# Nanobody design against a Trypanosomatidae serine protease

Target, a serine protease from Trypanosomatidae: MRTHGLAVVPSIVQPSPFLIRAICALYWKDTFLGSCVAIAPSIVVTAGHHYNAVRDDVGDFSVLTRPGHWAAVEYASKDSTYDVVVFWLCEEVTTHTSLRGYLPAVGAQVATVWLSPKPPHDAIVSPGVVIESEAERCVARGTVSMTGSSGAPVVDVFGEHIVGLHLTSNTRDGSRVSGFIPSRKLVSLFAEMWVEHARVLSSA

Starting nanobody, numbered sequentially along the chain: QVQLVETGGGLVQPGGSLRLSCTASGFISYLNLMTWYRQAPGKQRELVAVISIDIGYTNYTDSVRGRFTISRDNTKNMVYLQMNSLKPEDTAVYYCNVFLSKSWGQGTQVTVSS

Backbone model:
């Protein structure tokens, strides 16, 4: 895949099957909220605005995996500044992906891979190009925003690496844009959340 | 399987220093996070420090911040814990671990006593 600019010919990103299987449907009780990513056997990450730490009971949340397995959430850690929540699950999920610290360059071809709101939650690939790249926030043009896209991974041109997490959608100059947190920042946020989570826990 | 070997523990006087080493072999963790934990007799194992091998991010529990430094040697797949200004309450068996590994090494005993 190569860049010809947004006005010419967009390339199509084809996410790896293993990455797609790591995308889970997030539920509050019986209501689909959006997409999340299993970054470890019992840990998923998603957009923070899906979880209100004051009002919500973490036990009302669950994820539905691609093979059709349900896993309940037992603990949540949220960063409201960066709009990220990490959920620890009561059981392991079968498919997860690695999270590495990337900061995609302006001009990089990416895609948001998100779940359709209706069961069986087919994966939808929305390609785009990075137009802004900051340590704590990136913007891509050409992506599509619909209910269920918040919390979806943003993946690289070959569909093998998560480079960020899609959080917001807007319109700029007549085009759709996606605001996403780069995975480089996401890794540091997770390490902070994990230190807080592990501070009082015993390992066994 | 991940295999973890901790070394460098010993007996030291209050205010002294020790440097612990951790060798990890086998599968690399999903987030490339390595940690030090400690466990005093009759106490729960507690987190001490974390390092992201990938981006170099470090963090510490409050009781050791400013006194302990976690670091890495990427060429040897090793992680270190430099412990300065040691106090009797730092006495514990120290363990390293990779993120989400359920396997533990034998640990290394640190004793801070007059």
């Amino acid at each position: 895949m190569r860049t010809h600019g947004l006005a010419v010919v967009p390339s199509i990103v084809q996410p790896s099957p293993f990455l797609i299987r790591a995308i889970c449907a997030l539920y509050w009780k019986d209501t689909f909220l959006g997409s999340c990513v299993a970054i470890a056997p019992s840990i998923v990450v998603t957009a923070g605005h899906h979880y209100n730490a004051v009002r919500d009971d973490v036990g009302d949340f669950s994820v539905l995996t691609r093979p059709g397995h349900w896993a309940a959430v037992e603990y949540a850690s949220k960063d409201s500044t960066y709009d990220v929540v990490v959920f620890w699950l009561c059981e392991e999920v079968t498919t997860h992906t690695s999270l590495r610290g990337y900061l995609p360059a302006v001009g990089a071809q990416v895609a948001t891979v998100w779940l359709s709101p209706k069961p069986p939650h087919d994966a939808i690939v929305s390609p785009g190009v990075v137009i802004e790249s900051e340590a704590e926030r990136c913007v891509a043009r050409g992506t599509v925003s619909m209910t269920g896209s918040s919390g979806a991974p943003v993946v690289d041109v070959f569909g093998e690496h998560i480079v960020g997490l899609h959080l917001t959608s807007n319109t700029r100059d007549g085009s759709r844009v996606s605001g996403f947190i780069p995975s480089r920042k996401l890794v540091s946020l997770f390490a902070e959340m994990w230190v807080e989570h592990a501070r009082v826990l015993s390992s066994a | 399987q991940v295999q973890l070997v901790e070394t460098g523990g010993g007996l030291v006087q209050p205010g002294g220093s020790l440097r612990l080493s951790c060798t990890a072999s086998g599968f690399i963790s999903y987030l490339n996070l390595m940690t030090w934990y400690r466990q005093a007799p009759g106490k729960q194992r507690e987190l001490v420090a974390v390092i992201s091998i990938d981006i170099g991010y470090t963090n510490y529990t409050d009781s050791v911040r400013g006194r302990f430094t976690i670091s890495r040697d990427n060429t040897k797949n090793m992680v270190y814990l430099q412990m300065n200004s040691l106090k009797p309450e730092d006495t514990a068996v120290y363990y390293c671990n990779v993120f989400l590994s359920k396997s533990w090494g034998q640990g290394t005993q640190v004793t801070v006593s007059s």

All structures and binding effects described here are predicted by computation, and none has been measured.

## Trial 1

Valine in place of the nanobody's Leu33, asparagine in place of Asp54 and arginine in place of Lys102 are together computed to be strongly unfavorable. Originally, Leu33 rests against target Phe190 and Trp194, while Asp54 and Lys102 form salt bridges with target Arg100 and Glu92, respectively. The variant cannot be placed reliably, so lost bulk at 33 and lost charge at 54 are only possible causes. The starting design is kept.

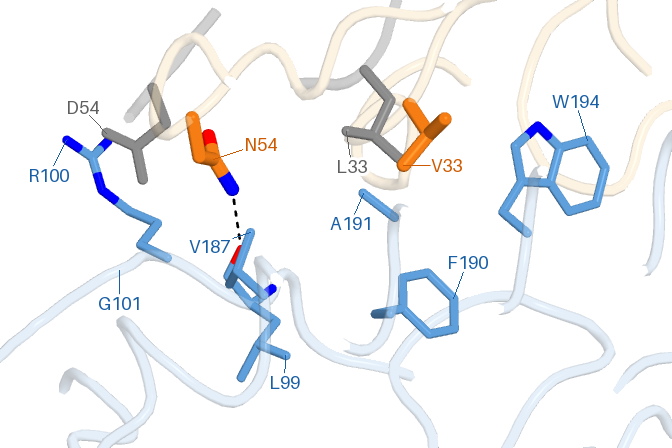
Valine in place of Leu33 and asparagine in place of Asp54 near target Arg100, Phe190 and Trp194, with old side chains gray, new ones orange and target residues blue. These views use one predicted model apiece and draw its polar contacts as dashes; some don't hold up in repeat predictions, and the text doesn't count them.

## Trial 2

Asparagine in place of Tyr57 in CDR2 is computed to be unfavorable. The tyrosine lies against Ser188 and Ala191 of a target helix. Asparagine hydrogen-bonds to Ser188 but leaves Ala191, and the nanobody's Leu33 and Thr35 lose target Trp194. The new bond apparently does not make up for the ring, and tyrosine stays.

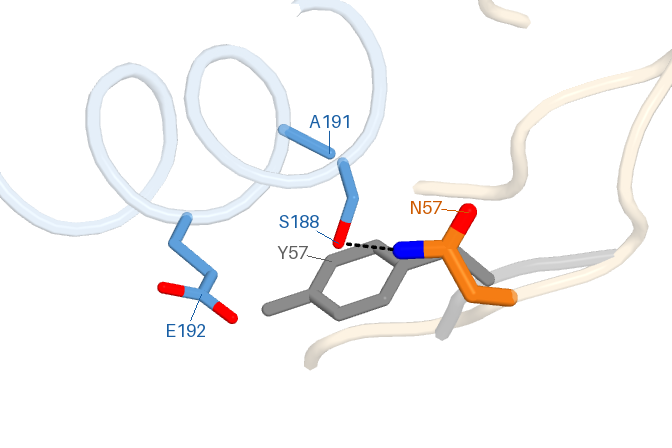
Asparagine in place of Tyr57, with target Ser188, Ala191 and Glu192.

## Trial 3

CDR1 receives tryptophan in place of Tyr30 and tyrosine in place of Leu31. The pair is computed to be strongly unfavorable and is discarded. Tyr30 contacts target Pro41 and His96, and Leu31 meets the hydrophobic target residues Ile39, Leu99 and Phe190. Larger side chains may crowd these surfaces, but no dependable complex emerges to confirm this.

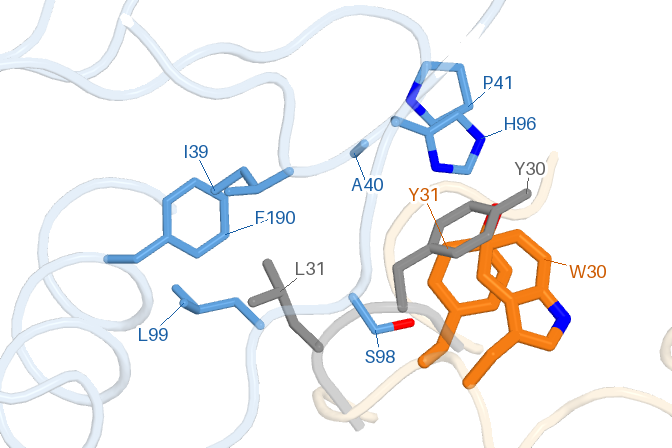
Tryptophan in place of Tyr30 and tyrosine in place of Leu31, laid onto the earlier pose near target Ile39, Pro41, His96 and Phe190.

## Trial 4

Tyrosine in place of Leu31, glutamate in place of Asp54 and methionine in place of Phe99 are computed to be highly unfavorable as a set. The original CDR3 phenylalanine sits against target Ile43, Phe190 and Trp194. The variant's position is again too uncertain to yield contacts. Tyr31 is shared with trial 3, which makes it a suspect without isolating it. The starting design remains.

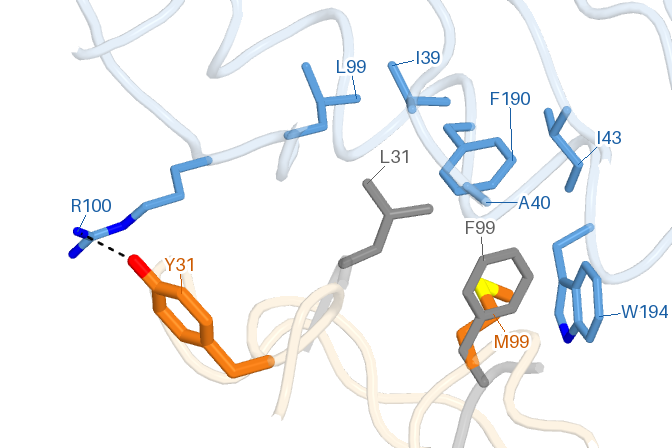
Methionine in place of Phe99 and tyrosine in place of Leu31, with target Ile39, Ile43, Phe190 and Trp194.

## Trial 5

With threonine in place of Ile28 and histidine in place of Tyr57, the result is computed to be favorable, giving a new best design so far. Position 28 has no lasting target contact either way. His57 keeps target Ser188, gives up Ala191 and hydrogen-bonds to Glu192, as the nanobody's Asn59 now also does. Engaging this carboxylate may be what helps, though neither change is tested alone. Leu33 and Thr35 again lose target Trp194, so that loss need not be decisive.

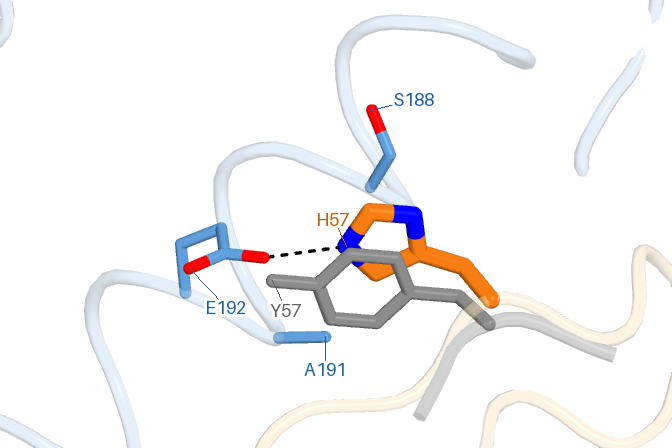
Histidine in place of Tyr57, with target Ser188, Ala191 and Glu192.

## Trial 6

Leucine in place of Tyr30 is computed to be unfavorable. The tyrosine covers target Ala40, Pro41 and His96, whereas leucine only grazes His96 and Ser98. A flat ring probably suits the proline and histidine better than a shorter, branched chain does. Tyr30 is retained.

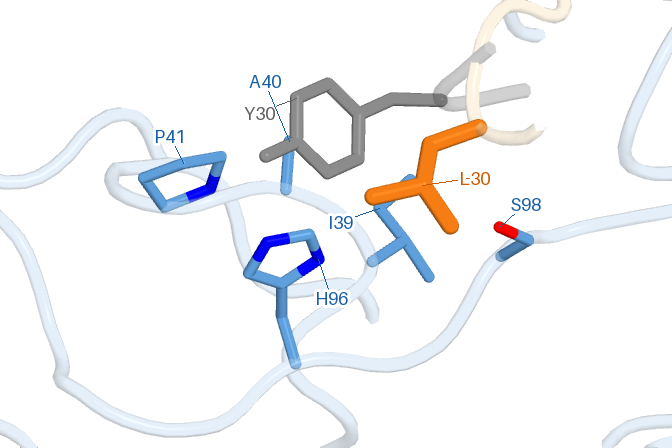
Leucine in place of Tyr30, with target Ala40, Pro41, His96 and Ser98.

## Trial 7

Threonine in place of Asn59 in CDR2 is computed to be favorable and is carried forward. Both residues hydrogen-bond to target Glu192 and touch Val195, but threonine also reaches Ala191. Its hydroxyl and methyl groups plausibly match this partly charged, partly nonpolar helix face. The gain comes even though the nanobody's Val50 loses target Ala191 and its Ile55 loses Ser188.

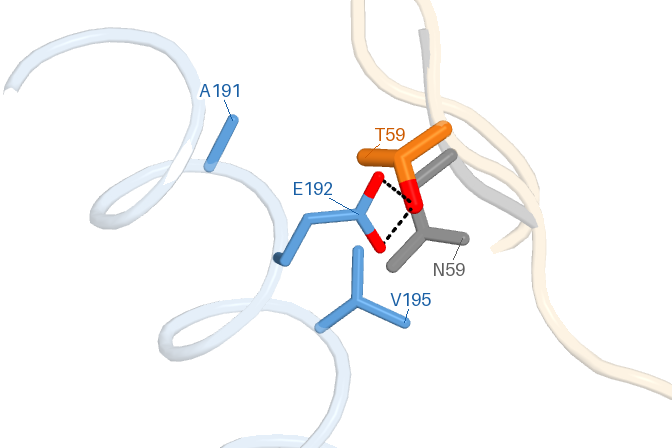
Threonine in place of Asn59, with target Ala191, Glu192 and Val195.

## Trial 8

Serine in place of Asn32, combined with asparagine in place of Thr59, is computed to be unfavorable. Either residue at 32 merely brushes target Arg100. Asn59 keeps the bond to target Glu192 but forfeits Ala191. This reverses trial 7 and is the likelier cause. Neither change is kept.

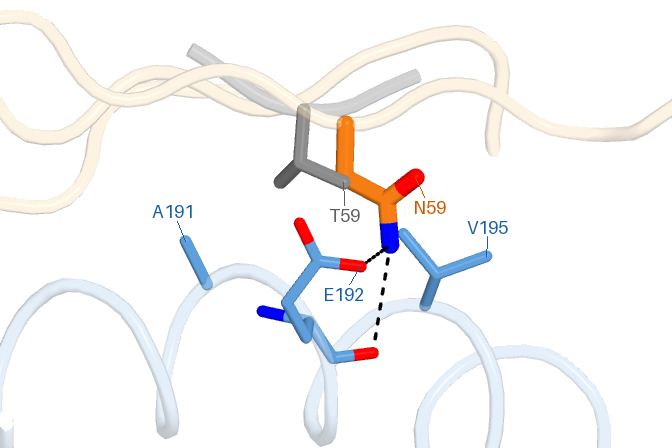
Asparagine in place of Thr59, with target Ala191, Glu192 and Val195.

## Trial 9

Proline in place of Phe99 is computed to be roughly neutral. Here the phenylalanine touches target Phe190 and Trp194, and proline keeps only Trp194. Other nanobody residues may compensate, since Leu31 gains target Ile43 and Trp194 while Leu33 gains Ala191. The best design so far keeps Phe99.

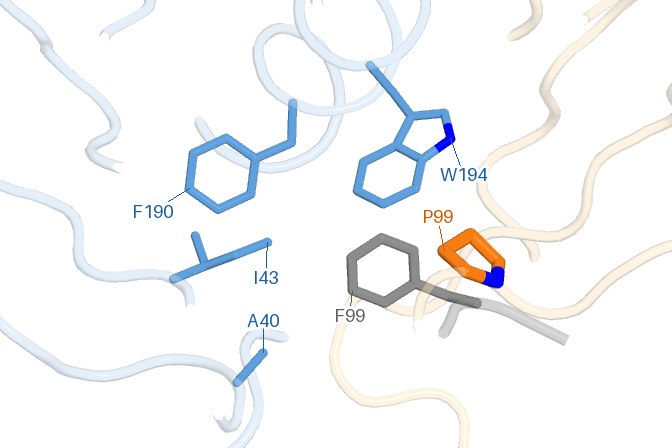
Proline in place of Phe99, with target Ile43, Phe190 and Trp194.

## Trial 10

Isoleucine in place of Leu31 and tyrosine in place of Leu100 are computed to be favorable together, and both are adopted. Leu31 by now has no persistent contact, whereas Ile31 settles against target Ile39, Leu99 and Phe190. In CDR3, Leu100 only skims target Ala40 and Pro41. Tyr100 lies against both and hydrogen-bonds to Ser42, including its backbone, and to Glu92. Either improvement in fit could contribute. The nanobody's Leu33 also gains target Ala191 as Thr59 loses it.

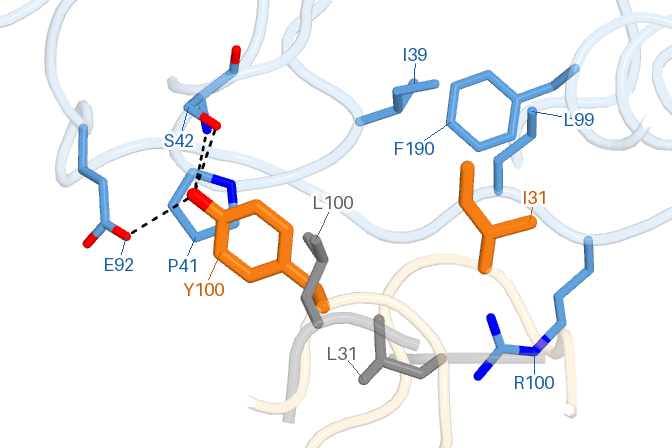
Tyrosine in place of Leu100 and isoleucine in place of Leu31, with target Ile39, Pro41, Ser42, Glu92 and Phe190.

## Trial 11

The combination of tyrosine in place of Asn32 and glutamate in place of Phe99 is computed to be strongly unfavorable. Asn32 touches target Arg100, while Tyr32 reaches Phe190 and bonds to the target backbone at Ile39 and Leu99. Glu99 stays against target Trp194, with a backbone hydrogen bond, but loses Ile43 and Phe190. The nanobody shifts, and Tyr30 trades target Ala40, Pro41 and His96 for Ser98 and Arg100. That displacement, or a charge beside hydrophobic residues, may outweigh the new bonds. Both changes are dropped.

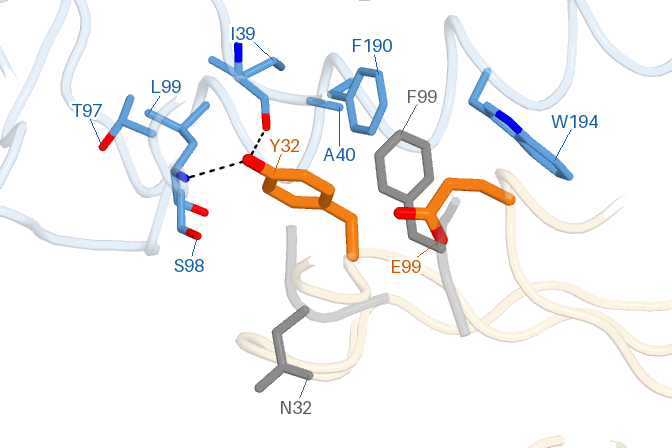
Tyrosine in place of Asn32 and glutamate in place of Phe99, with target Ile39, Leu99, Phe190 and Trp194.

## Trial 12

Threonine in place of Ile31 with tyrosine in place of Phe99 is computed to be highly unfavorable. Thr31 does not hold isoleucine's contacts with target Ile39, Leu99 and Phe190. Tyr99 keeps target Phe190 and Trp194, exchanges Ile43 for Ala40 and bonds to the Ile39 backbone. Tyr30 again leaves its target patch. Added polarity may suit this hydrophobic region poorly, and the best design so far stands.

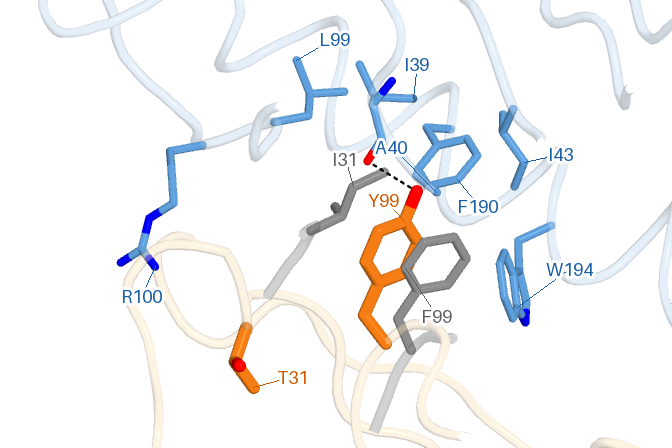
Tyrosine in place of Phe99 and threonine in place of Ile31, with target Ile39, Ile43, Phe190 and Trp194.

## Trial 13

Alanine in place of Ser29, alanine in place of Ser52 and tyrosine in place of His57 are jointly computed to be favorable, and all are carried forward. Position 29 keeps its backbone bond to target Arg100, and position 52 still only grazes Val187. Tyr57 preserves histidine's bond to target Glu192, which the starting tyrosine lacked, and spans Ser188, Ala191 and Glu192. Thr59 also regains target Ala191. Fuller coverage of the helix may explain the gain, although the alanines could contribute.

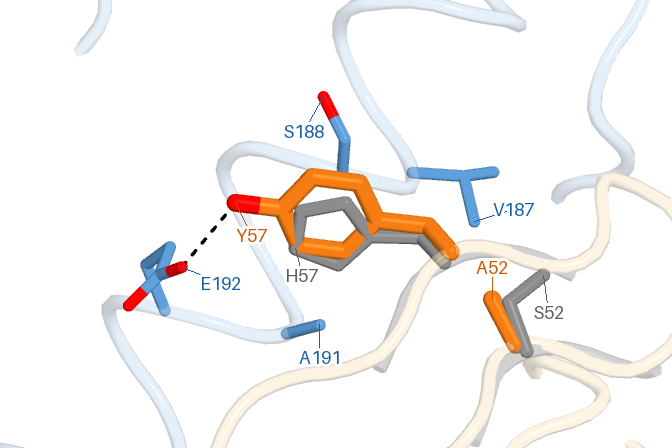
Tyrosine in place of His57 and alanine in place of Ser52, with target Val187, Ser188, Ala191 and Glu192.

## Trial 14

Arginine in place of Tyr57 plus methionine in place of Phe99 is computed to be strongly unfavorable, and neither is kept. Met99 preserves the contacts with target Ile43, Phe190 and Trp194. Arg57 bonds to target Ser188 but abandons Ala191 and Glu192, despite carrying the opposite charge to the glutamate. The nanobody's Ala29 and Tyr30 also lose their backbone bonds to target Arg100, with Tyr30 bonding to Ser98 instead. The resemblance to trial 2 suggests, without proving, that losing the ring at 57 matters.

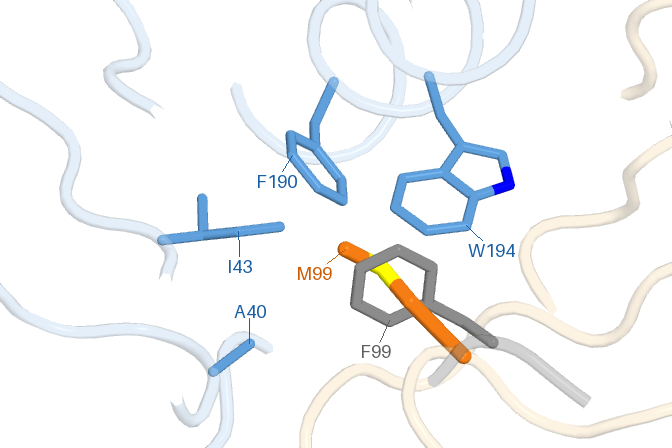
Methionine in place of Phe99, with target Ile43, Phe190 and Trp194.

## Trial 15

Glutamate in place of Asn32, lysine in place of Ala52 and glycine in place of Phe99 are computed to be highly unfavorable together and are not adopted. Previously, Asn32 lightly touches target Leu99 and Arg100, and Ala52 brushes Val187. The changes put charges near nonpolar surfaces and remove the ring that meets target Ile43, Phe190 and Trp194. Without a reliable model of the complex, these effects cannot be separated.

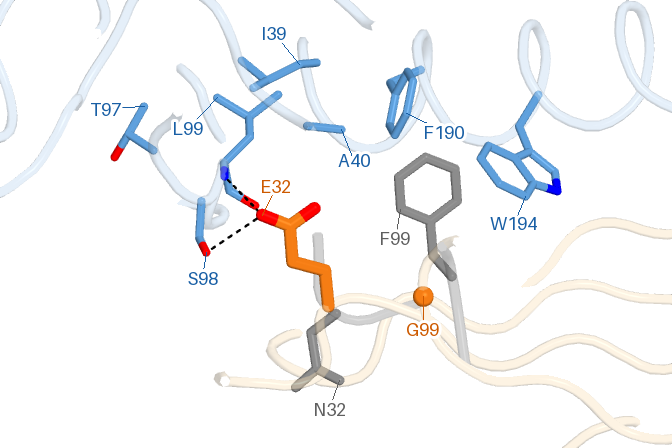
Glutamate in place of Asn32 and glycine in place of Phe99, with target Ile39, Leu99, Phe190 and Trp194.

## The final design and what the target favors

The best design overall comes from trial 13. It differs from the start by Thr28, Ala29, Ile31, Ala52, Thr59 and Tyr100. Together these are computed to be strongly favorable, and the interface is predicted with confidence.

Final nanobody: QVQLVETGGGLVQPGGSLRLSCTASGFTAYINLMTWYRQAPGKQRELVAVIAIDIGYTTYTDSVRGRFTISRDNTKNMVYLQMNSLKPEDTAVYYCNVFYSKSWGQGTQVTVSS

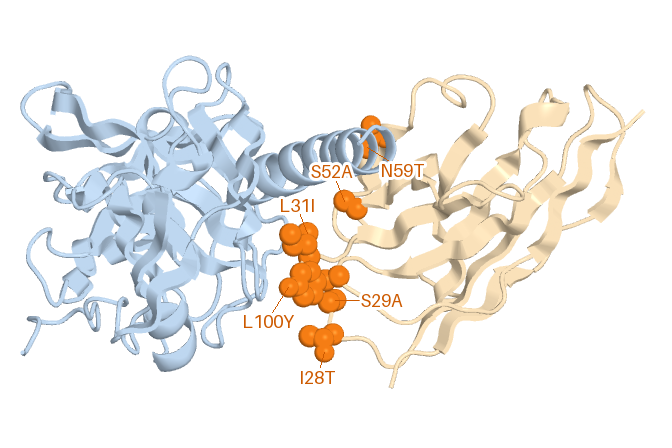
The whole final complex, with the target pale blue, the nanobody pale orange and side chains that differ from the start as orange spheres.

The predictions favor nonpolar side chains against the target's Ile39, Ile43, Phe190 and Trp194, supplied here by the nanobody's Ile31, Leu33 and Phe99, although proline was tolerated at 99 in an earlier design. Along the target helix, they favor a ring at nanobody position 57 and threonine at 59, both covering Ala191 and hydrogen-bonding to Glu192. The nanobody's Leu47, Val50 and Ile55 add nonpolar contact along the same helix.

Around target Pro41, the favored design uses tyrosines at 30 and 100, the former reaching target His96 and the latter bonding to Ser42 and Glu92. It also keeps the Lys102 salt bridge to target Glu92, the Asp54 bond to the target Gly101 backbone, and backbone bonds from positions 29 and 30 to target Arg100.

The predictions disfavor leucine at nanobody position 30 and asparagine at 57 or 59. With less certainty, because the changes come in combinations, they argue against tyrosine or threonine at 31, arginine at 57, polar or charged residues at 99, and new hydrogen bonds that come at the cost of Tyr30's contacts.